User: How does this 65-residue minibinder sit on its target, a WXG100 family type VII secretion target protein from Mycobacteroides abscessus?

Starting design: MSAMVRLFLEFMRLLASDDEDDEDSEAAEQKKRLREALKNAFGGDFEKFAKENADAFETLEDLDQ

Target: MKISQVRGWHLSDLTDTATGLRNGAAQLDEHALTVINGMDGVSTNWEGEARDAYAVKVKDHGEEFFQRKQRWNNAAAVLDKGAQQMGLLRDELLKRVDDPAVQQMFNITDDGGVTLKPEYQATRGIVNTCGSACFRRPPFQLIRSVPSPPTG

In silico complex, binder last:
Amino acid sequence: MKISQVRGWHLSDLTDTATGLRNGAAQLDEHALTVINGMDGVSTNWEGEARDAYAVKVKDHGEEFFQRKQRWNNAAAVLDKGAQQMGLLRDELLKRVDDPAVQQMFNITDDGGVTLKPEYQATRGIVNTCGSACFRRPPFQLIRSVPSPPTG
Amino acid sequence: MSAMVRLFLEFMRLLASDDEDDEDSEAAEQKKRLREALKNAFGGDFEKFAKENADAFETLEDLDQ
Repeated sequence: MKISQVRGWHLSDLTDTATGLRNGAAQLDEHALTVINGMDGVSTNWEGEARDAYAVKVKDHGEEFFQRKQRWNNAAAVLDKGAQQMGLLRDELLKRVDDPAVQQMFNITDDGGVTLKPEYQATRGIVNTCGSACFRRPPFQLIRSVPSPPTG
Repeated sequence: MSAMVRLFLEFMRLLASDDEDDEDSEAAEQKKRLREALKNAFGGDFEKFAKENADAFETLEDLDQ
């Protein structure tokens, strides 16, 4: 994952989706009330089969809307929490990457690679080419001639 | 579904699943570092949150279709 991709995180997309889910859940409430009110306004013919079928339909609609409403509201809460936590992650990363002191001392690549700038390598000691001169660069004459400050 | 929501779902899958790092590759190492960064940023409580709300993630994935 690249730093430029993290800078481009539109966390409002998460919260906008959460808002859409909550609006959809509210529409389910309104629809359920419309169905209930419409059924209450119908003069019931109290013959057994018609009444039983009506009661089953009312129960099935109510249960379906309630379950869908609960799932959508829960998903919205999850998206809002996710936006908050990803925002903290992004802000912490960019605070470190965009710190002027860090940028003065290090080259930070978009892939998250960190290398000490050449003008600072003499003060930190260069990790030699690992186990083997694997990245051997000509030592600056300054590095060889003037020791770095004492290591802490 | 926006790319951001899909990225969020990918992070939650990473947090909720066991680490499967049998491969010794650069991609597997980056995935492990991302998992550790997510755990540190979310304080471990979000890993529990991701597991407890798996049904919400299924709902979001269904809406993606």

Model: It has no reliably predicted placement, so its contacts are unknown. All structures and binding outcomes here are computed, not measured. This sequence is the first working design, and a variant replaces it only if predicted to bind better.

User: What does L7G do in the binder's first helix?

Model: Predicted affinity falls. Neither version has a dependable pose, though glycine removes a hydrophobic side chain and may loosen the helix.

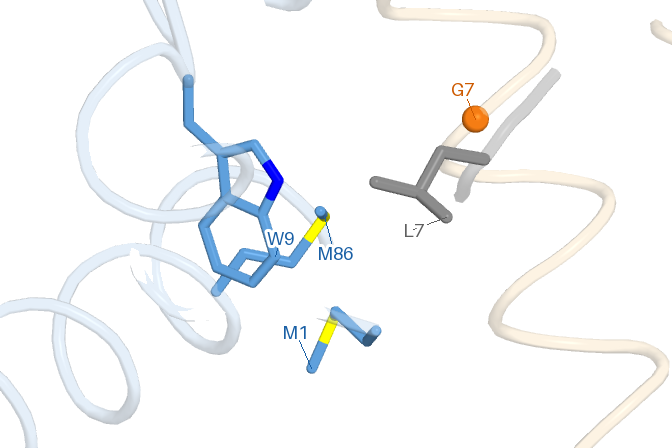
L7G is shown with target M1, W9 and M86, with the old side chain gray, the new residue orange and target residues blue. These views use one predicted model apiece and draw its polar contacts as dashes; some don't hold up in repeat predictions, and the text doesn't count them.

User: And F8I and F11R, with F42W in the second helix?

Model: The trio is predicted to bind worse. Three phenylalanines change, one to a charged residue, and no trustworthy contacts show which matters.

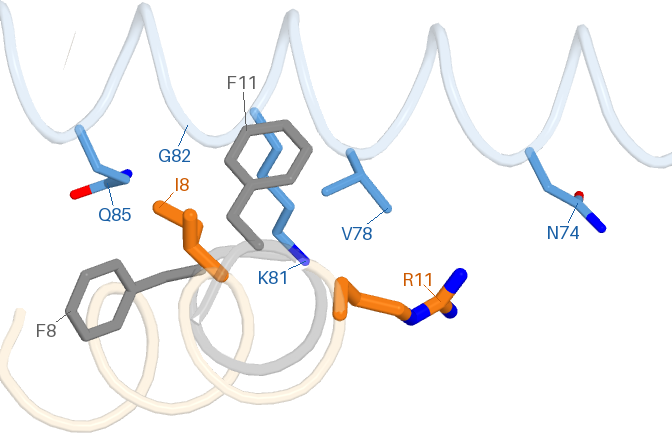
F8I and F11R appear with target V78, K81 and Q85, the old binder overlaid on the new pose.

User: What about F11N, with F49V in the third helix?

Model: It underperforms in silico. Losing two aromatic rings may cost packing, but the placement stays uncertain.

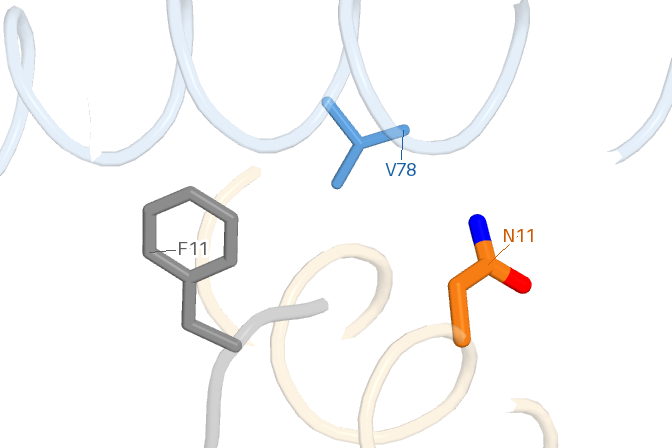
F11N appears with target V78, the old binder overlaid on the new pose.

User: How do S2K, M4H and A37S fare?

Model: Predicted affinity falls. They add polarity to the opening loop and first two helices, with no settled interface to explain the loss.

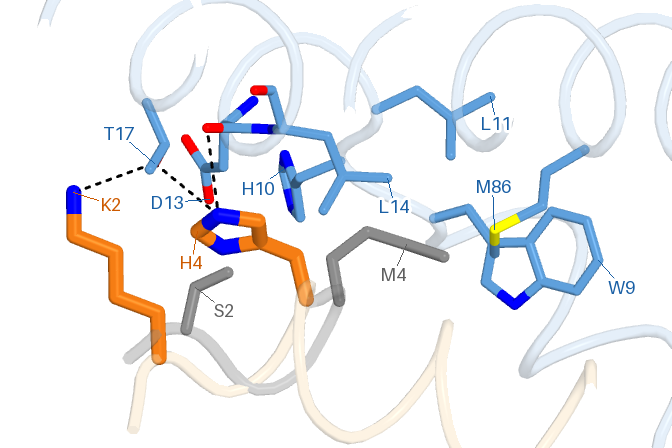
M4H and S2K are shown with target W9, H10, D13 and L14.

User: What about F11L alone?

Model: Predicted affinity is about level, so F11 stays. The pose remains unresolved, but the ring seems dispensable when a hydrophobic side chain replaces it.

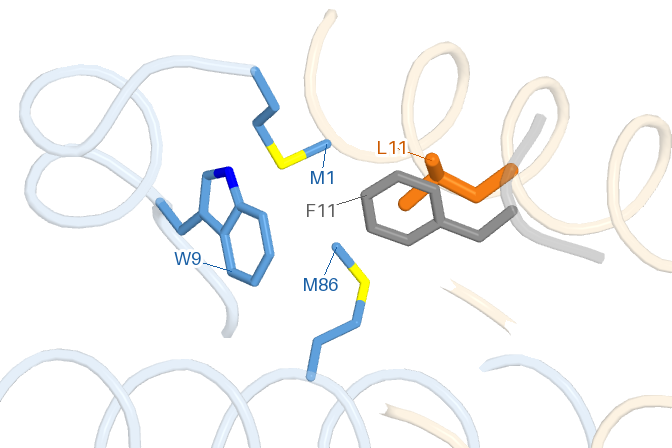
F11L is shown with target M1, W9 and M86.

User: And V5W?

Model: This is predicted to bind worse. Tryptophan adds considerable bulk to the first helix, though any clash is conjecture without a firm pose.

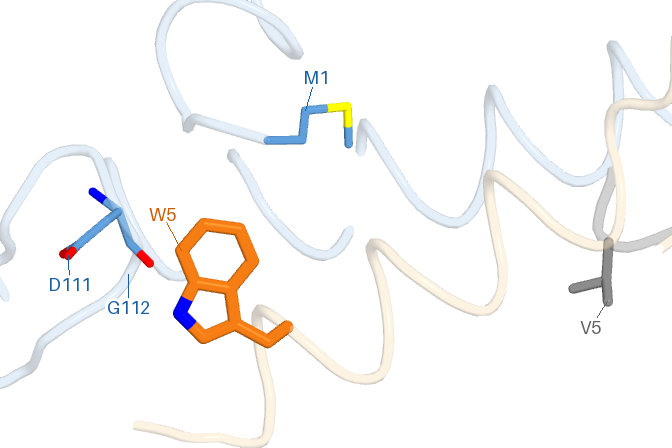
V5W appears with target M1, D111 and G112, the old binder overlaid on the new pose.

User: What does M4K do?

Model: It underperforms in silico. Contacts remain unclear, but both polar replacements of binder M4 so far accompany losses, suggesting a hydrophobic preference.

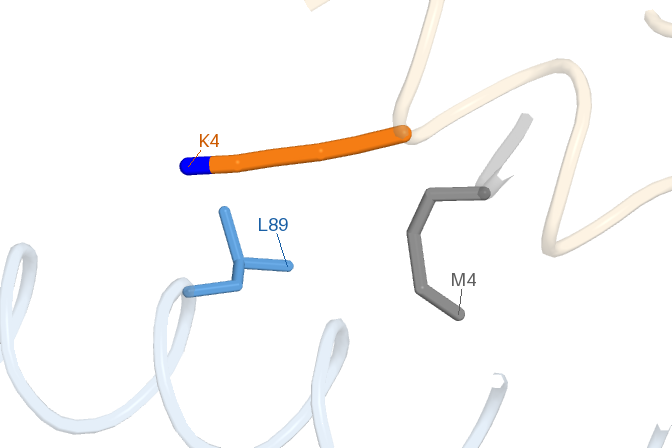
M4K appears with target L89, the old binder overlaid on the new pose.

User: And L60I, in the third helix?

Model: Predicted affinity falls. There is no reliable interface to inspect, but isoleucine branches nearer the backbone and may suit the helix less.

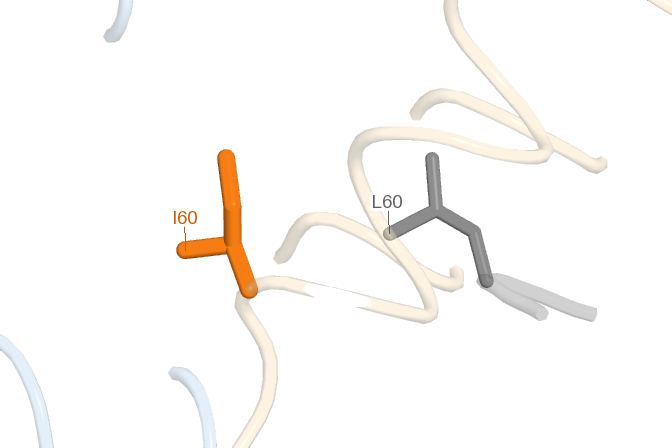
L60I is shown with the old binder overlaid on the new pose.

User: What happens with F8M and F49I?

Model: The pair is predicted to bind about as well and is not kept. A pose does emerge: binder M8 rests against target M1, W9 and M86, while I49 grazes target Q5.

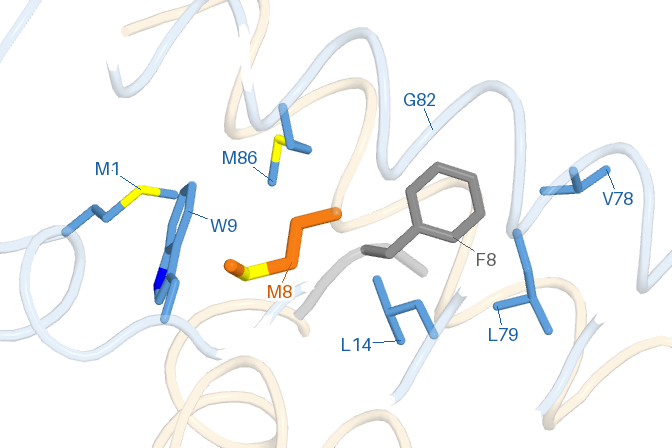
F8M is shown with target M1, W9 and M86.

User: How about S2T, F42L and N53H?

Model: Predicted affinity hardly moves, and the placement is still undetermined. None is carried forward.

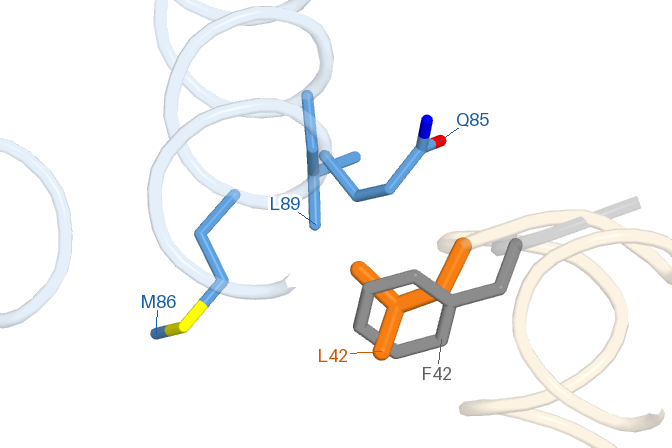
F42L appears with target Q85, M86 and L89, the old binder overlaid on the new pose.

User: And F46K, F49Y and A56Y, all in the third helix?

Model: This round underperforms in silico. Charge, polarity and bulk change together, and no credible pose separates their effects.

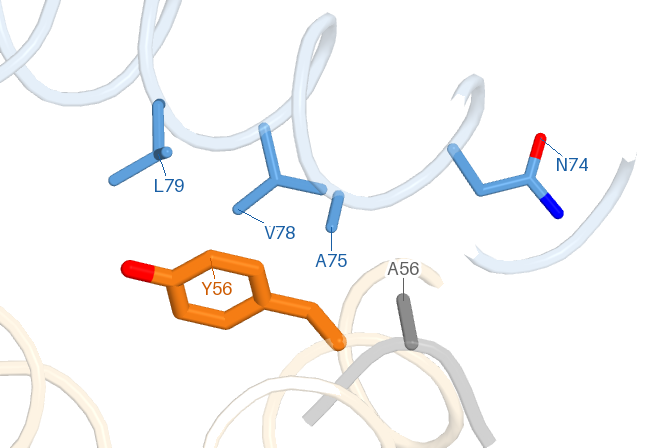
A56Y is shown with target N74, A75, V78 and L79.

User: What do A41M and F46L do?

Model: They leave predicted affinity about unchanged, so the starting sequence remains the working design. The variant does find a placement, with its M41 against target L89 and its L46 brushing target Q85.

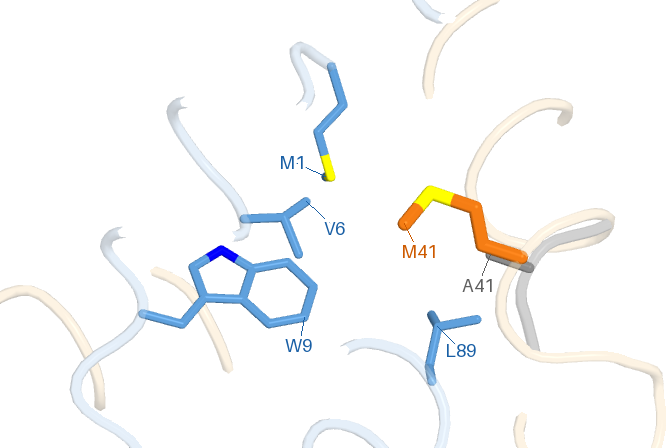
A41M appears with target M1, V6, W9 and L89, the old binder overlaid on the new pose.

User: What about F11M, A41L and D64F?

Model: This set is predicted to bind better and becomes the working design. Where no contacts could be assigned before, binder M11 nestles against target M1, W9 and M86, and F64 meets target T17. Binder L41 has no consistent partner. Flexible methionine plausibly suits that hydrophobic cluster, and phenylalanine offers more packing surface than aspartate, but no mutation can take sole credit.

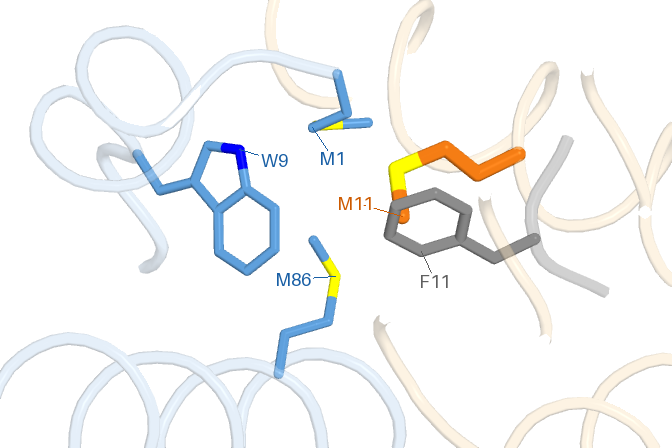
F11M is shown with target M1, W9 and M86.

User: And L34Q, in the second helix?

Model: Predicted affinity rises sharply, and Q34 is kept. Neither leucine nor glutamine here steadily touches the target, so direct contacts do not explain the gain. Elsewhere, binder L41 picks up target F140. A polar residue at 34 may favor a different arrangement of the helix.

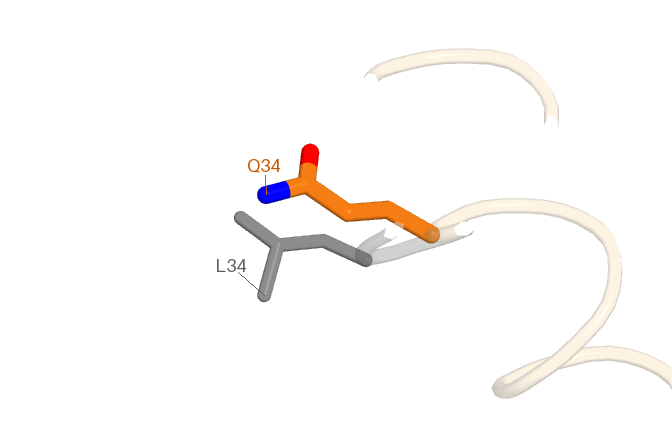
L34Q is shown with no target residue near enough to draw.

User: What about A37I with F46L?

Model: The pair outperforms the working design in silico and is carried forward. Binder I37 reaches target M1, where alanine had no lasting contact, and position 46 switches from target Q85 to L89. Binder L38 also gains target M1, while L41 loses target F140. Closer hydrophobic matching may explain the gain, though F46L also appeared in a neutral round and is never tested alone.

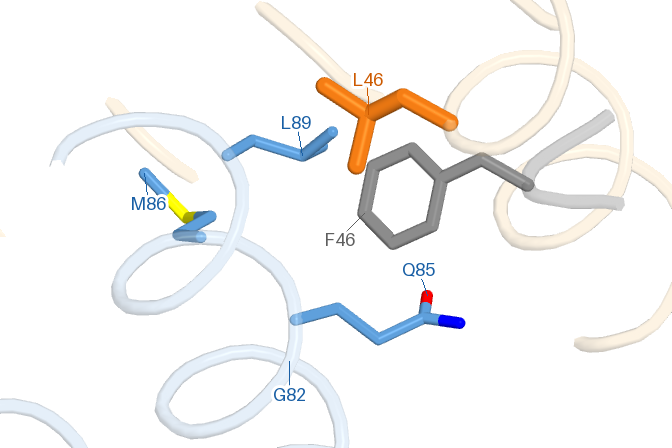
F46L is shown with target G82, Q85, M86 and L89.

User: How do L41I, L46Y and L63E fare?

Model: Predicted affinity falls steeply, so they are dropped. Binder I41 keeps target M1 and adds L89. Binder Y46 leaves L89 for target K81 and Q85, and hydrogen-bonds to the backbone of G82. Binder E63 still lies against target W72, setting a charge where leucine offered a nonpolar surface.

Binder F8 and F42 gain target V78 and M86 respectively, but L7 loses target M1, and M11 loses target M1 and W9. Those losses and the new charge may outweigh the additions.

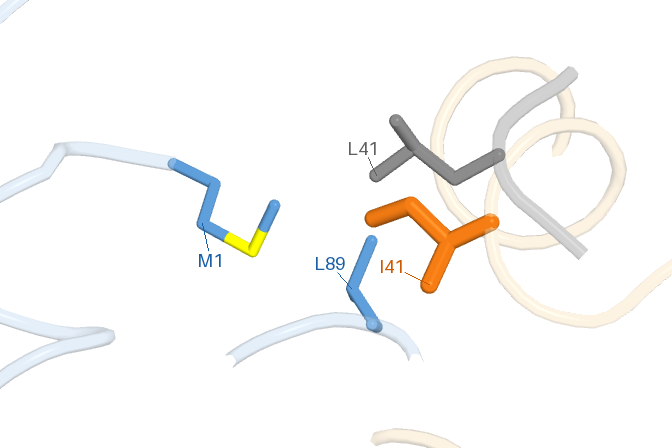
L41I appears with target M1 and L89, the old binder overlaid on the new pose.

User: And L7F, L46N and L60I?

Model: They are predicted to bind far worse and are not kept. The pose shifts, with binder F7 retaining target M1 and adding M86, V146 and P149. Binder N46 gives up target L89 and only skims K81 and Q85, while I60 keeps target A75 and L79.

Binder F8 gains target V78 and L41 gains target P138 and L142, but M11 again loses target M1 and W9, and L38 loses M1. The larger ring at 7 may displace M11, though the mutations' effects cannot be separated.

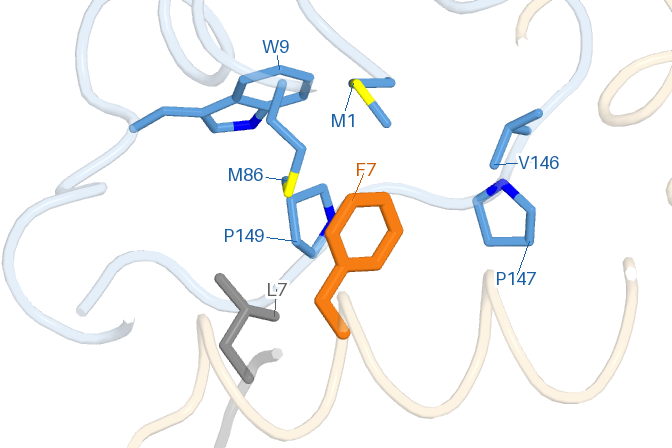
L7F is shown with target M1, M86, V146 and P149.

User: What about N40R, F57I and L63I?

Model: Predicted affinity rises, and all three are kept. Binder N40 only brushed target F140 and Q141, whereas R40 forms a salt bridge with target D111, hydrogen-bonds to its backbone and leans on G112. Binder I57 has just a glancing contact with target V78, where phenylalanine packed. Binder I63 keeps target W72 and adds L21. Arginine's reach and charge plausibly suit the acidic loop residue, but the gain belongs to the set.

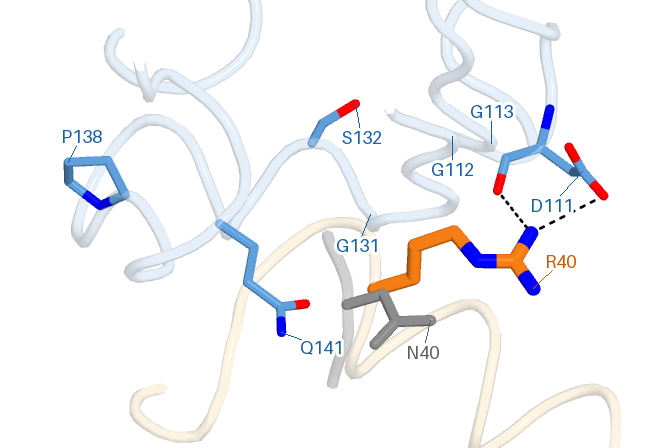
N40R is shown with target D111, G112 and Q141.

User: Which design comes out best overall?

Model: The one carrying F11M, L34Q, A37I, N40R, A41L, F46L, F57I, L63I and D64F. It is predicted to bind far better than the start, with a confidently modelled interface.

Final design: MSAMVRLFLEMMRLLASDDEDDEDSEAAEQKKRQREILKRLFGGDLEKFAKENADAIETLEDIFQ

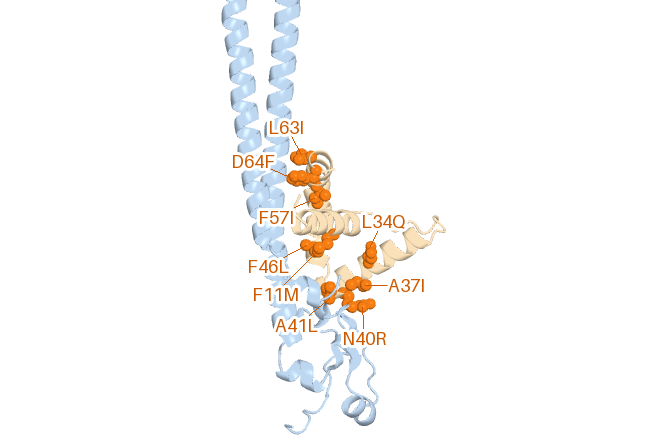
The final complex shows the target in pale blue, the binder in pale orange and the mutated side chains as orange spheres.

User: What does this target want from a binder?

Model: The predictions favor a broad hydrophobic face spread over three helices. On the first, binder M4, V5 and F8 gather around target L14, while M11 fits against target M1, W9 and M86. On the second, aliphatic I37, L38 and L41 surround target M1, and aromatic F42 covers target V6, W9, L89 and L93. On the third, L46 meets target L89, F49 meets target V78, K81 and G82, and L60, I63 and F64 cover target A75, L79, L21, W72 and T17.

Among polar residues, the predictions favor glutamine at binder position 34, off the contact surface, and the best design pairs R40 with target D111. They disfavor glycine at 7, lysine at 4, tryptophan at 5 and isoleucine at 60, each tested singly on the starting design. Polar or charged residues at 11, 46 and 63 also look risky, though that evidence comes only from combinations. Both steep predicted losses pull binder M11 away from target M1 and W9, so that packing seems worth preserving over extra contacts elsewhere.